Target, dTDP-4-dehydrorhamnose 3,5-epimerase from Leptospira (possibly one domain of it): MILKAFDEIQDITVTSLSIIKGLKGDVRHAMKRSDPNFISFGEAYFSTIKRGEIKGWKKHNRATLNLTLAFGEVIFFAYDDRRSSRTYGSLSKIVISLENYKRLTIGPGIWVAFYGSEELNAILNICDLEHDPSEAENREMGDELLPDLRRFI
Starting design, a 64-residue minibinder: MTALERRYGRRRLRRLLRSAARQAIRPKASPRIMRLGERYAAGRPLTEAEQEELVAWVMKATYI

Computed backbone of the complex, before any changes:
């Protein structure tokens, strides 16, 4: 099932973020410790993606991800295959850009992928845990059990 | 104690290598990484350099 809104997937929150414009450049908010969906600080990093590329599918079974755009435009996808979820089997996407500037908080166990729309794009991921590959999974596009995103771009 | 064991700790290193071995098979990594993963899963020893390759691969493969 393809959902209209990204935060219709159980355990996903979408938060509008501020951009403060200035003559020398802008300030783009990412996350504050006082934000309601803040859990803890584990690790923060940038991930880049070139035009037309897809990264994913990737799943973290313990970490909560907080994803936003550093520059460019990125289409984020989420797929929920958690058997106990009210949104089991659901796929959704959201386009994040400076014209739609948001933070995506994605709870544990949800498959994530993203696509780069501009020549070069960067996301910022702020996790509540340090990166631990032992709680993560990844699958190639075209895996029999996961949606093939090339149909949705 | 190896340099990798000092860097990650023995328990965490074992978790990383086990994770890397499982993930190298699905999705498929490069043929070299797949062979290292298969050897580790079969209980066969890897050199420190081979362990480093496998750990580096899984770190990269699992970041968003």
């Amino acid at each position: 099932m393809i959902l209209k809104a990204f935060d219709e997937i159980q355990d996903i929150t979408v938060t509008s973020l501020s951009i403060i414009k200035g003559l020398k450049g802008d300030v783009r908010h990412a996350m504050k410790r006082s934000d309601p969906n803040f859990i803890s600080f584990g690790e923060a990093y940038f991930s880049t993606i070139k035009r037309g590329e897809i990264k994913g599918w990737k799943k973290h079974n313990r970490a909560t991800l907080n994803l936003t755009l550093a520059f460019g435009e990125v289409i984020f996808f989420a797929y929920d295959d958690r058997r106990s979820s009210r949104t089991y089997g659901s796929l959704s996407k959201i386009v994040i850009s400076l014209e739609n500037y948001k933070r995506l908080t994605i709870g544990p166990g949800i498959w994530v992928a993203f696509y780069g729309s501009e020549e070069l794009n960067a996301i910022l991921n702020i996790c509540d845990l340090e990166h631990d590959p032992s709680e993560a999974e990844n699958r190639e596009m075209g895996d029999e059990l996961l949606p093939d995103l090339r149909r949705f771009i | 104690m190896t340099a990798l064991e000092r860097r990650y700790g023995r328990r965490r290193l074992r978790r990383l290598l086990r994770s890397a071995a499982r993930q190298a098979i699905r999705p498929k990594a490069s043929p070299r990484i797949m062979r290292l993963g298969e050897r580790y899963a079969a209980g066969r020893p890897l050199t420190e350099a081979e362990q480093e390759e496998l750990v580096a691969w899984v770190m990269k493969a699992t970041y968003i």

The target belongs to a family of enzymes that help make the activated sugar dTDP-L-rhamnose. All structures and binding outcomes described here were computed from predicted interfaces, and none has been measured.

The site combined a strand surface with neighboring loops. Target residues Y45, L65, V112 and F114 offered a largely nonpolar patch, with E43, K58 and H60 close by. Beside it, the target's H131-S134 loop led into the strand residues A136-R139, and E140 and D143 added negative charge. The starting binder met this surface with helix 2, helix 4 and the loop at its C-terminus. On helix 2, the side chain of Q23 hydrogen-bonded to N138 and to the backbone of P133 and A136. On helix 4, V58 and M59 packed against P133, while T62 hydrogen-bonded to H131. At the C-terminus, Y63 reached E43, Y45 and H131, and I64 sat on the nonpolar patch.

The first variant combined Q23->F with Y63->N. Q23, on helix 2, made the hydrogen bonds just described; Y63, in the C-terminal loop, hydrogen-bonded to E43, packed against Y45 and H131, and made a backbone hydrogen bond to K58. The pair underperformed the starting design in silico, so the latter remained the best design so far. Neither new side chain could be placed reliably. Phenylalanine cannot hydrogen-bond through its side chain and asparagine has no aromatic ring, which may have contributed, but the two effects were not separated.

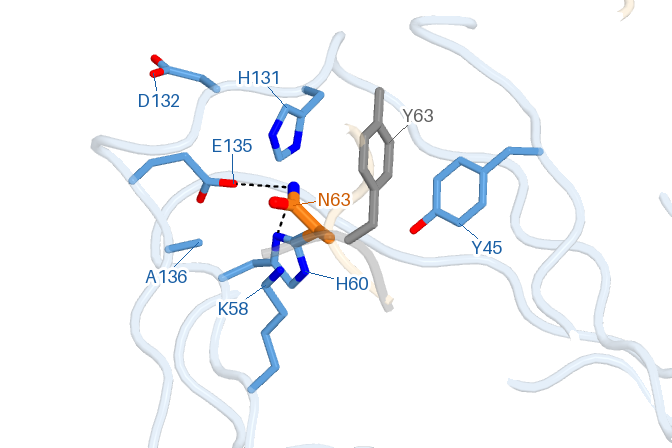
Y63->N, with the old side chain in gray, the new one in orange and target residues including Y45, K58 and H131 in blue. Throughout, dashed lines are the polar contacts of just the one model drawn; the text goes by what most predictions agree on, which may be fewer bonds.

The next variant joined V58->G to Y63->W. V58, on helix 4, packed against P133, and Y63 held the contacts listed above. The combination was predicted to be deleterious and was not kept. The model gave no dependable contacts for either replacement. Glycine removes the nonpolar side chain facing P133, while tryptophan keeps an aromatic ring but lacks tyrosine's hydroxyl; either change could have mattered.

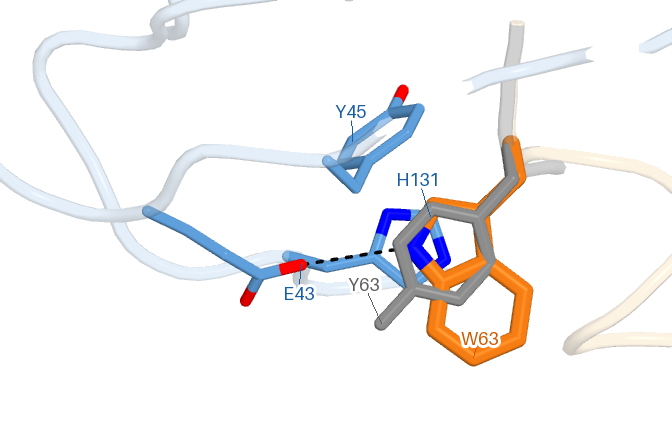
Y63->W beside target residues E43, Y45 and H131.

A61->R was then tested alone. A61 lay on helix 4 and touched the target through a backbone hydrogen bond to K58. The substitution was predicted to be neutral, and the best design so far stayed as it was. The arginine's own contacts were not modelled with confidence. Because alanine's small side chain had made no recorded contact, there was perhaps little to lose by replacing it.

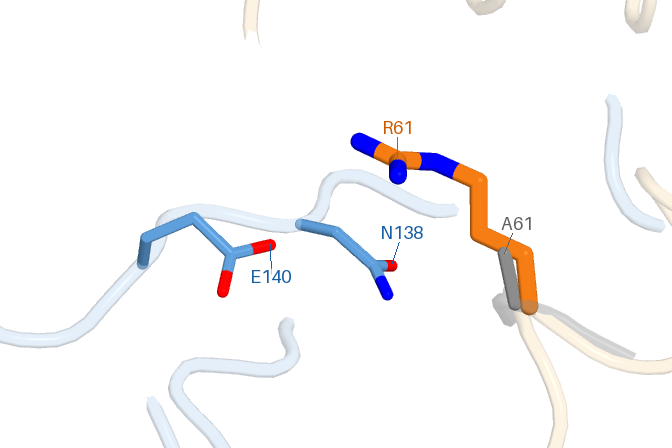
A61->R near target residues N138 and E140.

Another single substitution, M59->T, changed a helix 4 residue that packed against P133 and made a backbone hydrogen bond to H131. Its predicted effect was also neutral, and it was not carried forward. T59 retained both contacts, which may be why so little changed. Elsewhere, Q23 exchanged its hydrogen bond to the backbone of P133 for one to the backbone of N138, and I64 no longer packed against K58.

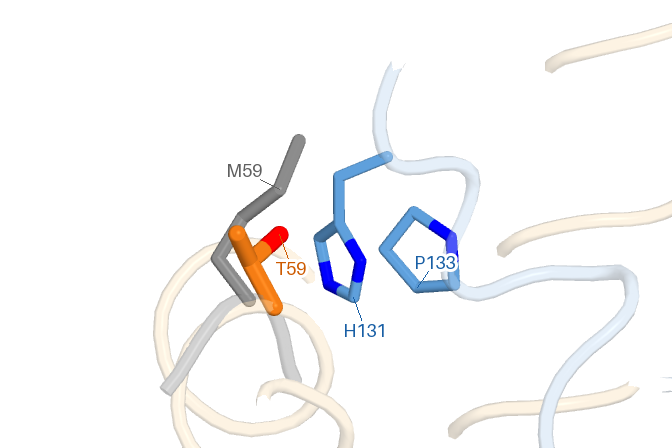
M59->T at target residues H131 and P133.

I64->M altered the last residue of the binder. I64 packed against Y45, K58, L65 and F114, and its backbone hydrogen-bonded to Y45 and S47. This variant outperformed its parent in silico and became the best design so far. M64 preserved every one of those contacts and added packing against V112. As the only change made, it could be credited with the predicted gain, probably because the longer nonpolar side chain covered more of the greasy patch.

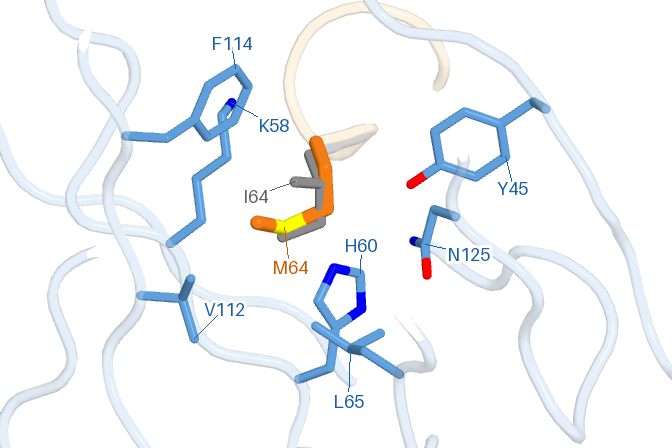
I64->M over the target patch that includes Y45, L65, V112 and F114.

With M64 in place, T62->V was paired with Y63->N. T62, on helix 4, hydrogen-bonded to H131, made a backbone hydrogen bond to H60, and packed against P133 and A136. Y63 now also packed against E43. A large predicted loss followed, and the pair was dropped. Neither replacement had a trustworthy placement. Valine is close to threonine in size but has no hydroxyl, so lost polar contact with H131 was a plausible part of the cost.

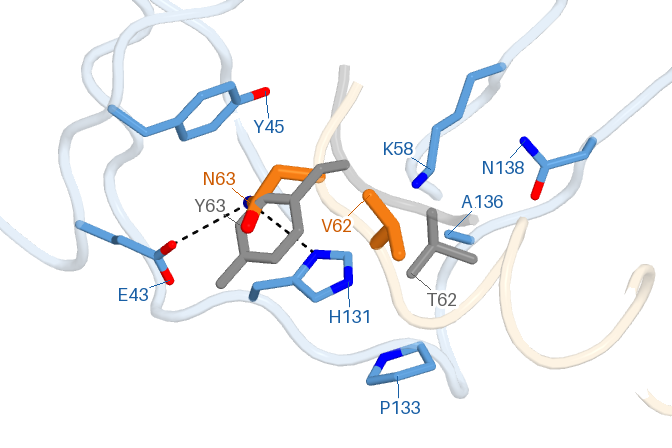
T62->V and Y63->N among target residues E43, Y45, K58, H131 and P133.

R26->Y and T62->R came next. R26, on helix 2, formed a salt bridge with D143 and packed against R139 despite their like charges; T62 had the same role as before. The variant underperformed by a wide margin in silico, leaving the best design so far intact. Its new contacts remained uncertain. Tyrosine lacks the positive charge that had paired with D143, and arginine is much larger than threonine, but the result could not be assigned to either substitution.

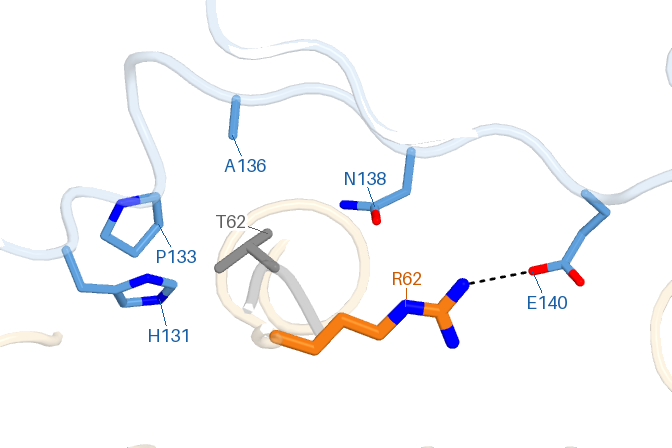
T62->R near target residues H131, P133, A136, N138 and E140.

The following variant carried K28->Q and Y63->N. K28, in the loop after helix 2, made only a backbone hydrogen bond to E140, whereas Y63 spanned E43, Y45, K58 and H131. Together they were predicted to be strongly deleterious and were rejected. No reliable contacts emerged for Q28 or N63. The loss of tyrosine's ring was a likely contributor, since K28 had made no recorded side-chain contact.

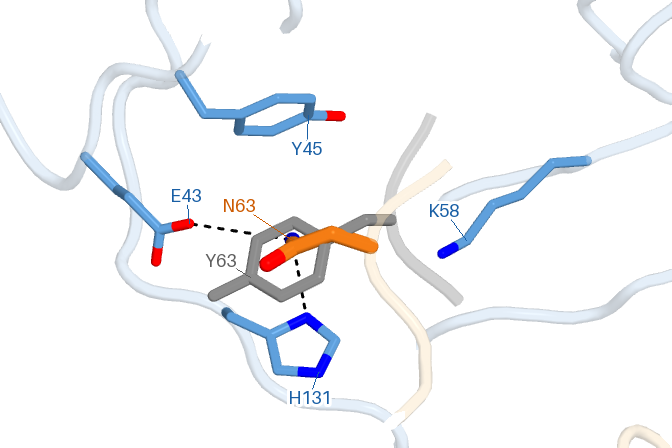
Y63->N at target residues E43, Y45, K58 and H131.

P27->L and K28->I changed two adjacent loop residues. P27 packed against N138 and E140, and K28 kept its backbone hydrogen bond to E140. The predicted effect was neutral, so neither was adopted. L27 packed against N138 and R139, but I28 had only marginal contact with E140, and the salt bridge between R26 and D143 disappeared. New nonpolar packing may have been offset by these lost polar contacts.

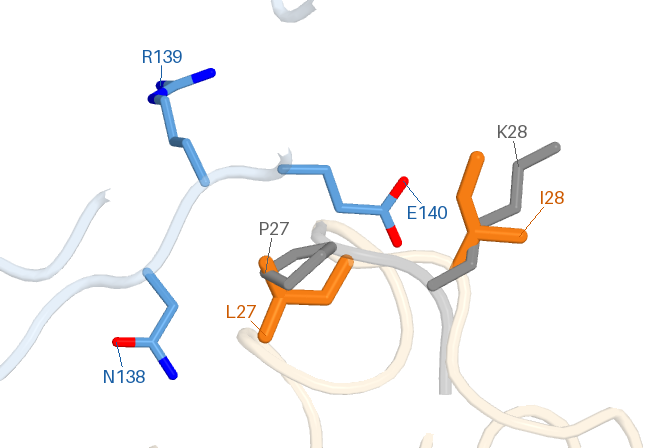
P27->L and K28->I facing target residues N138, R139 and E140.

R12->S and V58->F were tried together. R12, on helix 2, made slight contact with H131, and V58 still packed against P133. The result was a large predicted loss, and both were discarded. The model could not settle either new side chain. Phenylalanine is nonpolar like valine but much bulkier, so size may have been a problem at position 58; the share due to R12->S was unknown.

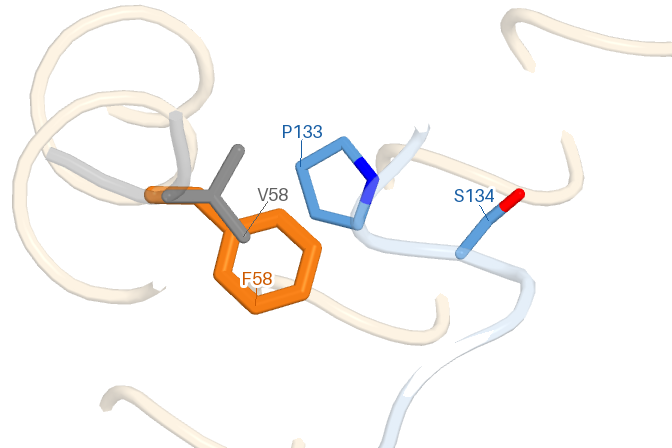
V58->F beside target residues P133 and S134.

Q23->M and V58->T formed the next pair. Q23 hydrogen-bonded to N138 and to the backbone of P133 and A136, while V58 provided nonpolar packing on P133. The variant was predicted to be deleterious, and the best design so far did not change. Contacts for M23 and T58 were not resolved dependably. The chemistry had been reversed at both places, with a nonpolar side chain replacing a polar one at 23 and the opposite at 58, which offered a reasonable explanation.

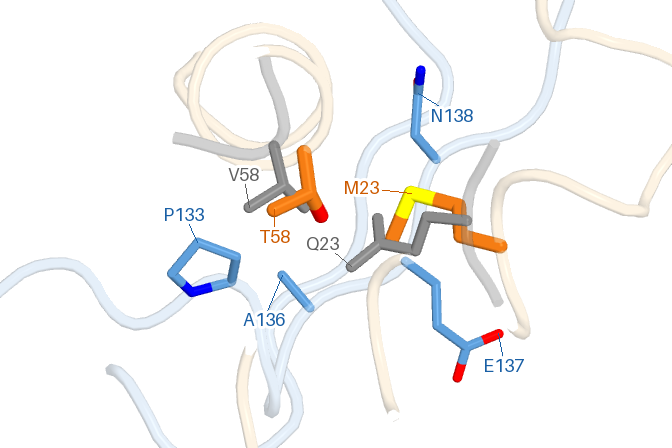
Q23->M and V58->T near target residues P133, A136, E137 and N138.

P27->H was combined with K60->M. P27 packed against N138 and E140; K60, on helix 4, had no steady contact with the target. This variant outperformed the best design so far in silico and replaced it. H27 hydrogen-bonded to the backbone of N138 and packed against N138 and R139, while the backbone of M60 hydrogen-bonded to K58. A61 also gained packing on N138, although R26 lost its contacts with R139 and D143. A polar ring at 27 probably suited N138, but the gain belonged to the pair.

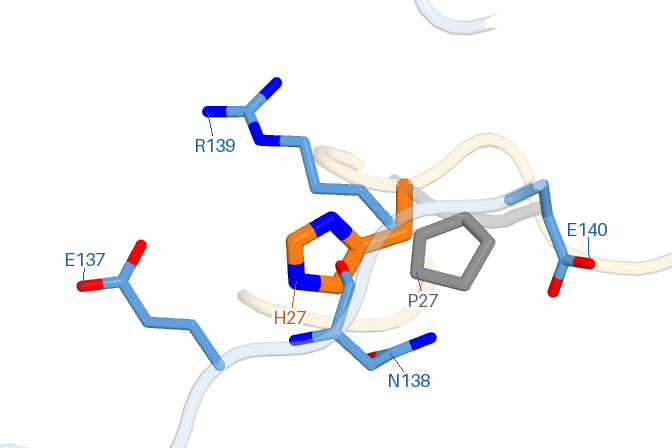
P27->H at target residues E137, N138, R139 and E140.

A61->E and T62->Q then altered neighboring helix 4 residues. A61 packed against N138 and made a backbone hydrogen bond to K58; T62 bonded with H60 and H131 and packed against P133 and A136. Predicted binding fell sharply, and the pair was not retained. E61 hydrogen-bonded to N138 but lay close to the like-charged E140. Q62 kept its packing and added E137, yet lost the hydrogen bonds to H60 and H131. Those losses, together with charge repulsion, may explain the outcome.

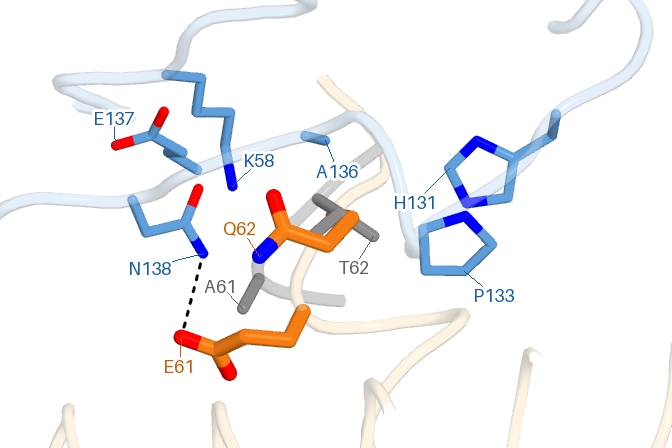
A61->E and T62->Q among target residues K58, H131, P133, N138 and E137.

Q23->M returned, this time with Y63->Q. Q23 now hydrogen-bonded to the backbone of P133, and Y63 kept its contacts with E43, Y45, K58 and H131. The pair was predicted to be far worse than its parent and was set aside. Its new contacts could not be modelled reliably. Glutamine is polar but not aromatic, and methionine is not a hydrogen-bonding match for glutamine, so both changes could have contributed.

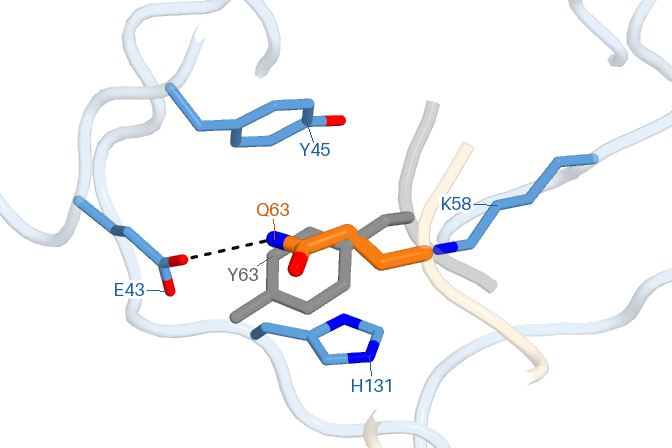
Y63->Q near target residues E43, Y45, K58 and H131.

Three substitutions followed together: L16->M, A29->S and M59->Y. L16, on helix 2, and M59, on helix 4, packed against P133, while A29, in the loop, had no steady target contact. The variant showed a predicted gain and became the best design so far. Y59 packed against H131 as well as P133, and S29 hydrogen-bonded to E140 through both backbone and side chain. M16 made only slight contact with S134. The added aromatic and polar contacts probably helped, though their individual shares were unknown.

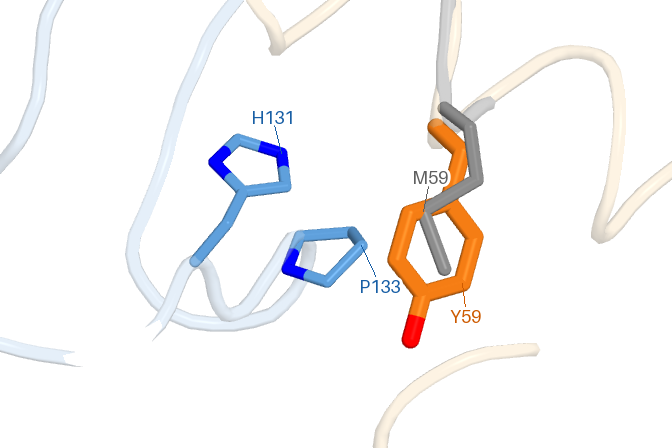
M59->Y against target residues H131 and P133.

S19->R and Y63->S were introduced next. S19, on helix 2, hydrogen-bonded to the backbone of P133 and packed against S134; Y63 retained its broad set of contacts. The variant underperformed heavily in silico and was abandoned. R19 still packed against S134 and hydrogen-bonded to its backbone. S63 kept hydrogen bonds to K58 and H131 but lost E43 and Y45, as might be expected when a small side chain replaces an aromatic one.

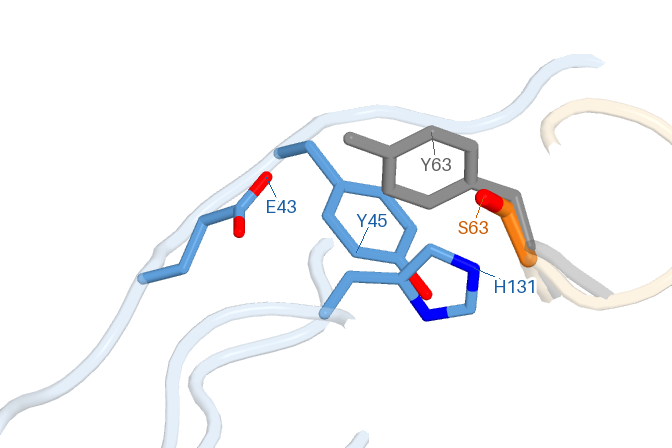
Y63->S at target residues E43, Y45 and H131.

R15->L and Q23->D changed two helix 2 residues. R15 hydrogen-bonded to and packed against S134; Q23 packed against E137 and hydrogen-bonded to the backbone of A136 and N138. Together they were predicted to be beneficial, and the variant became the best design so far. L15 had little contact with S134. D23 formed a salt bridge with R139 and hydrogen-bonded to N138, despite lying near the like-charged E137. Opposite charge at R139 was a plausible source of the gain, but R15->L was never tested separately.

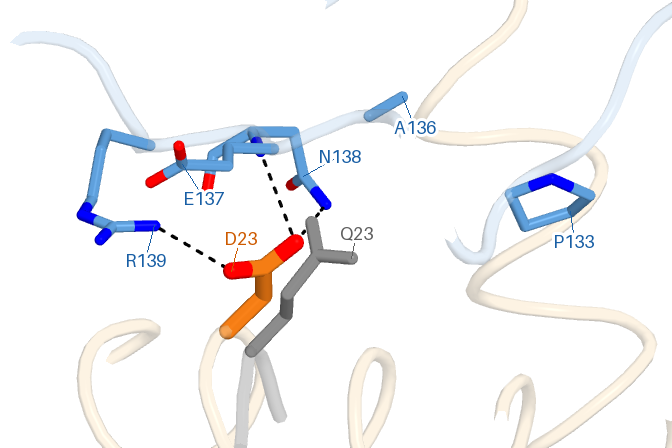
Q23->D near target residues P133, A136, E137, N138 and R139.

This last variant was the best overall, with a large predicted improvement over the starting design. It carried R15->L, L16->M, Q23->D, P27->H, A29->S, M59->Y, K60->M and I64->M.

Final design: MTALERRYGRRRLRLMLRSAARDAIRHKSSPRIMRLGERYAAGRPLTEAEQEELVAWVYMATYM

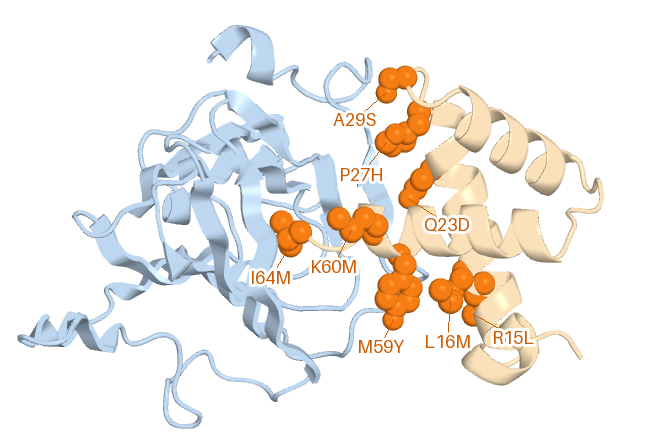
The whole final complex, with the target in pale blue, the binder in pale orange and the side chains that differ from the start as orange spheres.

Overall, the predictions favored a binder that anchored its C-terminal end on the target's strands and used helix 2 and the following loop to meet A136-E140. Position 64 needed a long, nonpolar side chain for the patch around Y45, L65, V112 and F114; this was the clearest lesson, because I64->M was tested alone. Position 63 favored tyrosine, whose ring and hydroxyl suited the mixed surface of E43, Y45 and H131. Asparagine, tryptophan, glutamine and serine all appeared there in losing variants, though always with another substitution.

Threonine was favored at 62, where valine, arginine and glutamine each accompanied a large predicted loss, again never alone. A medium-sized nonpolar residue seemed best at 58, facing P133; glycine, phenylalanine and threonine all occurred in weaker pairs. Position 59 tolerated threonine, while tyrosine belonged to an improved triple. At 61, arginine was neutral, but glutamate near E140 appeared in a losing pair.

On helix 2, position 23 called for a polar side chain able to engage N138, and aspartate could also pair with R139. Phenylalanine and methionine there were best avoided, with the caution that both were tested only in pairs. Histidine at 27 and serine at 29 fitted the polar surface of N138 and E140, although their separate contributions remained unresolved.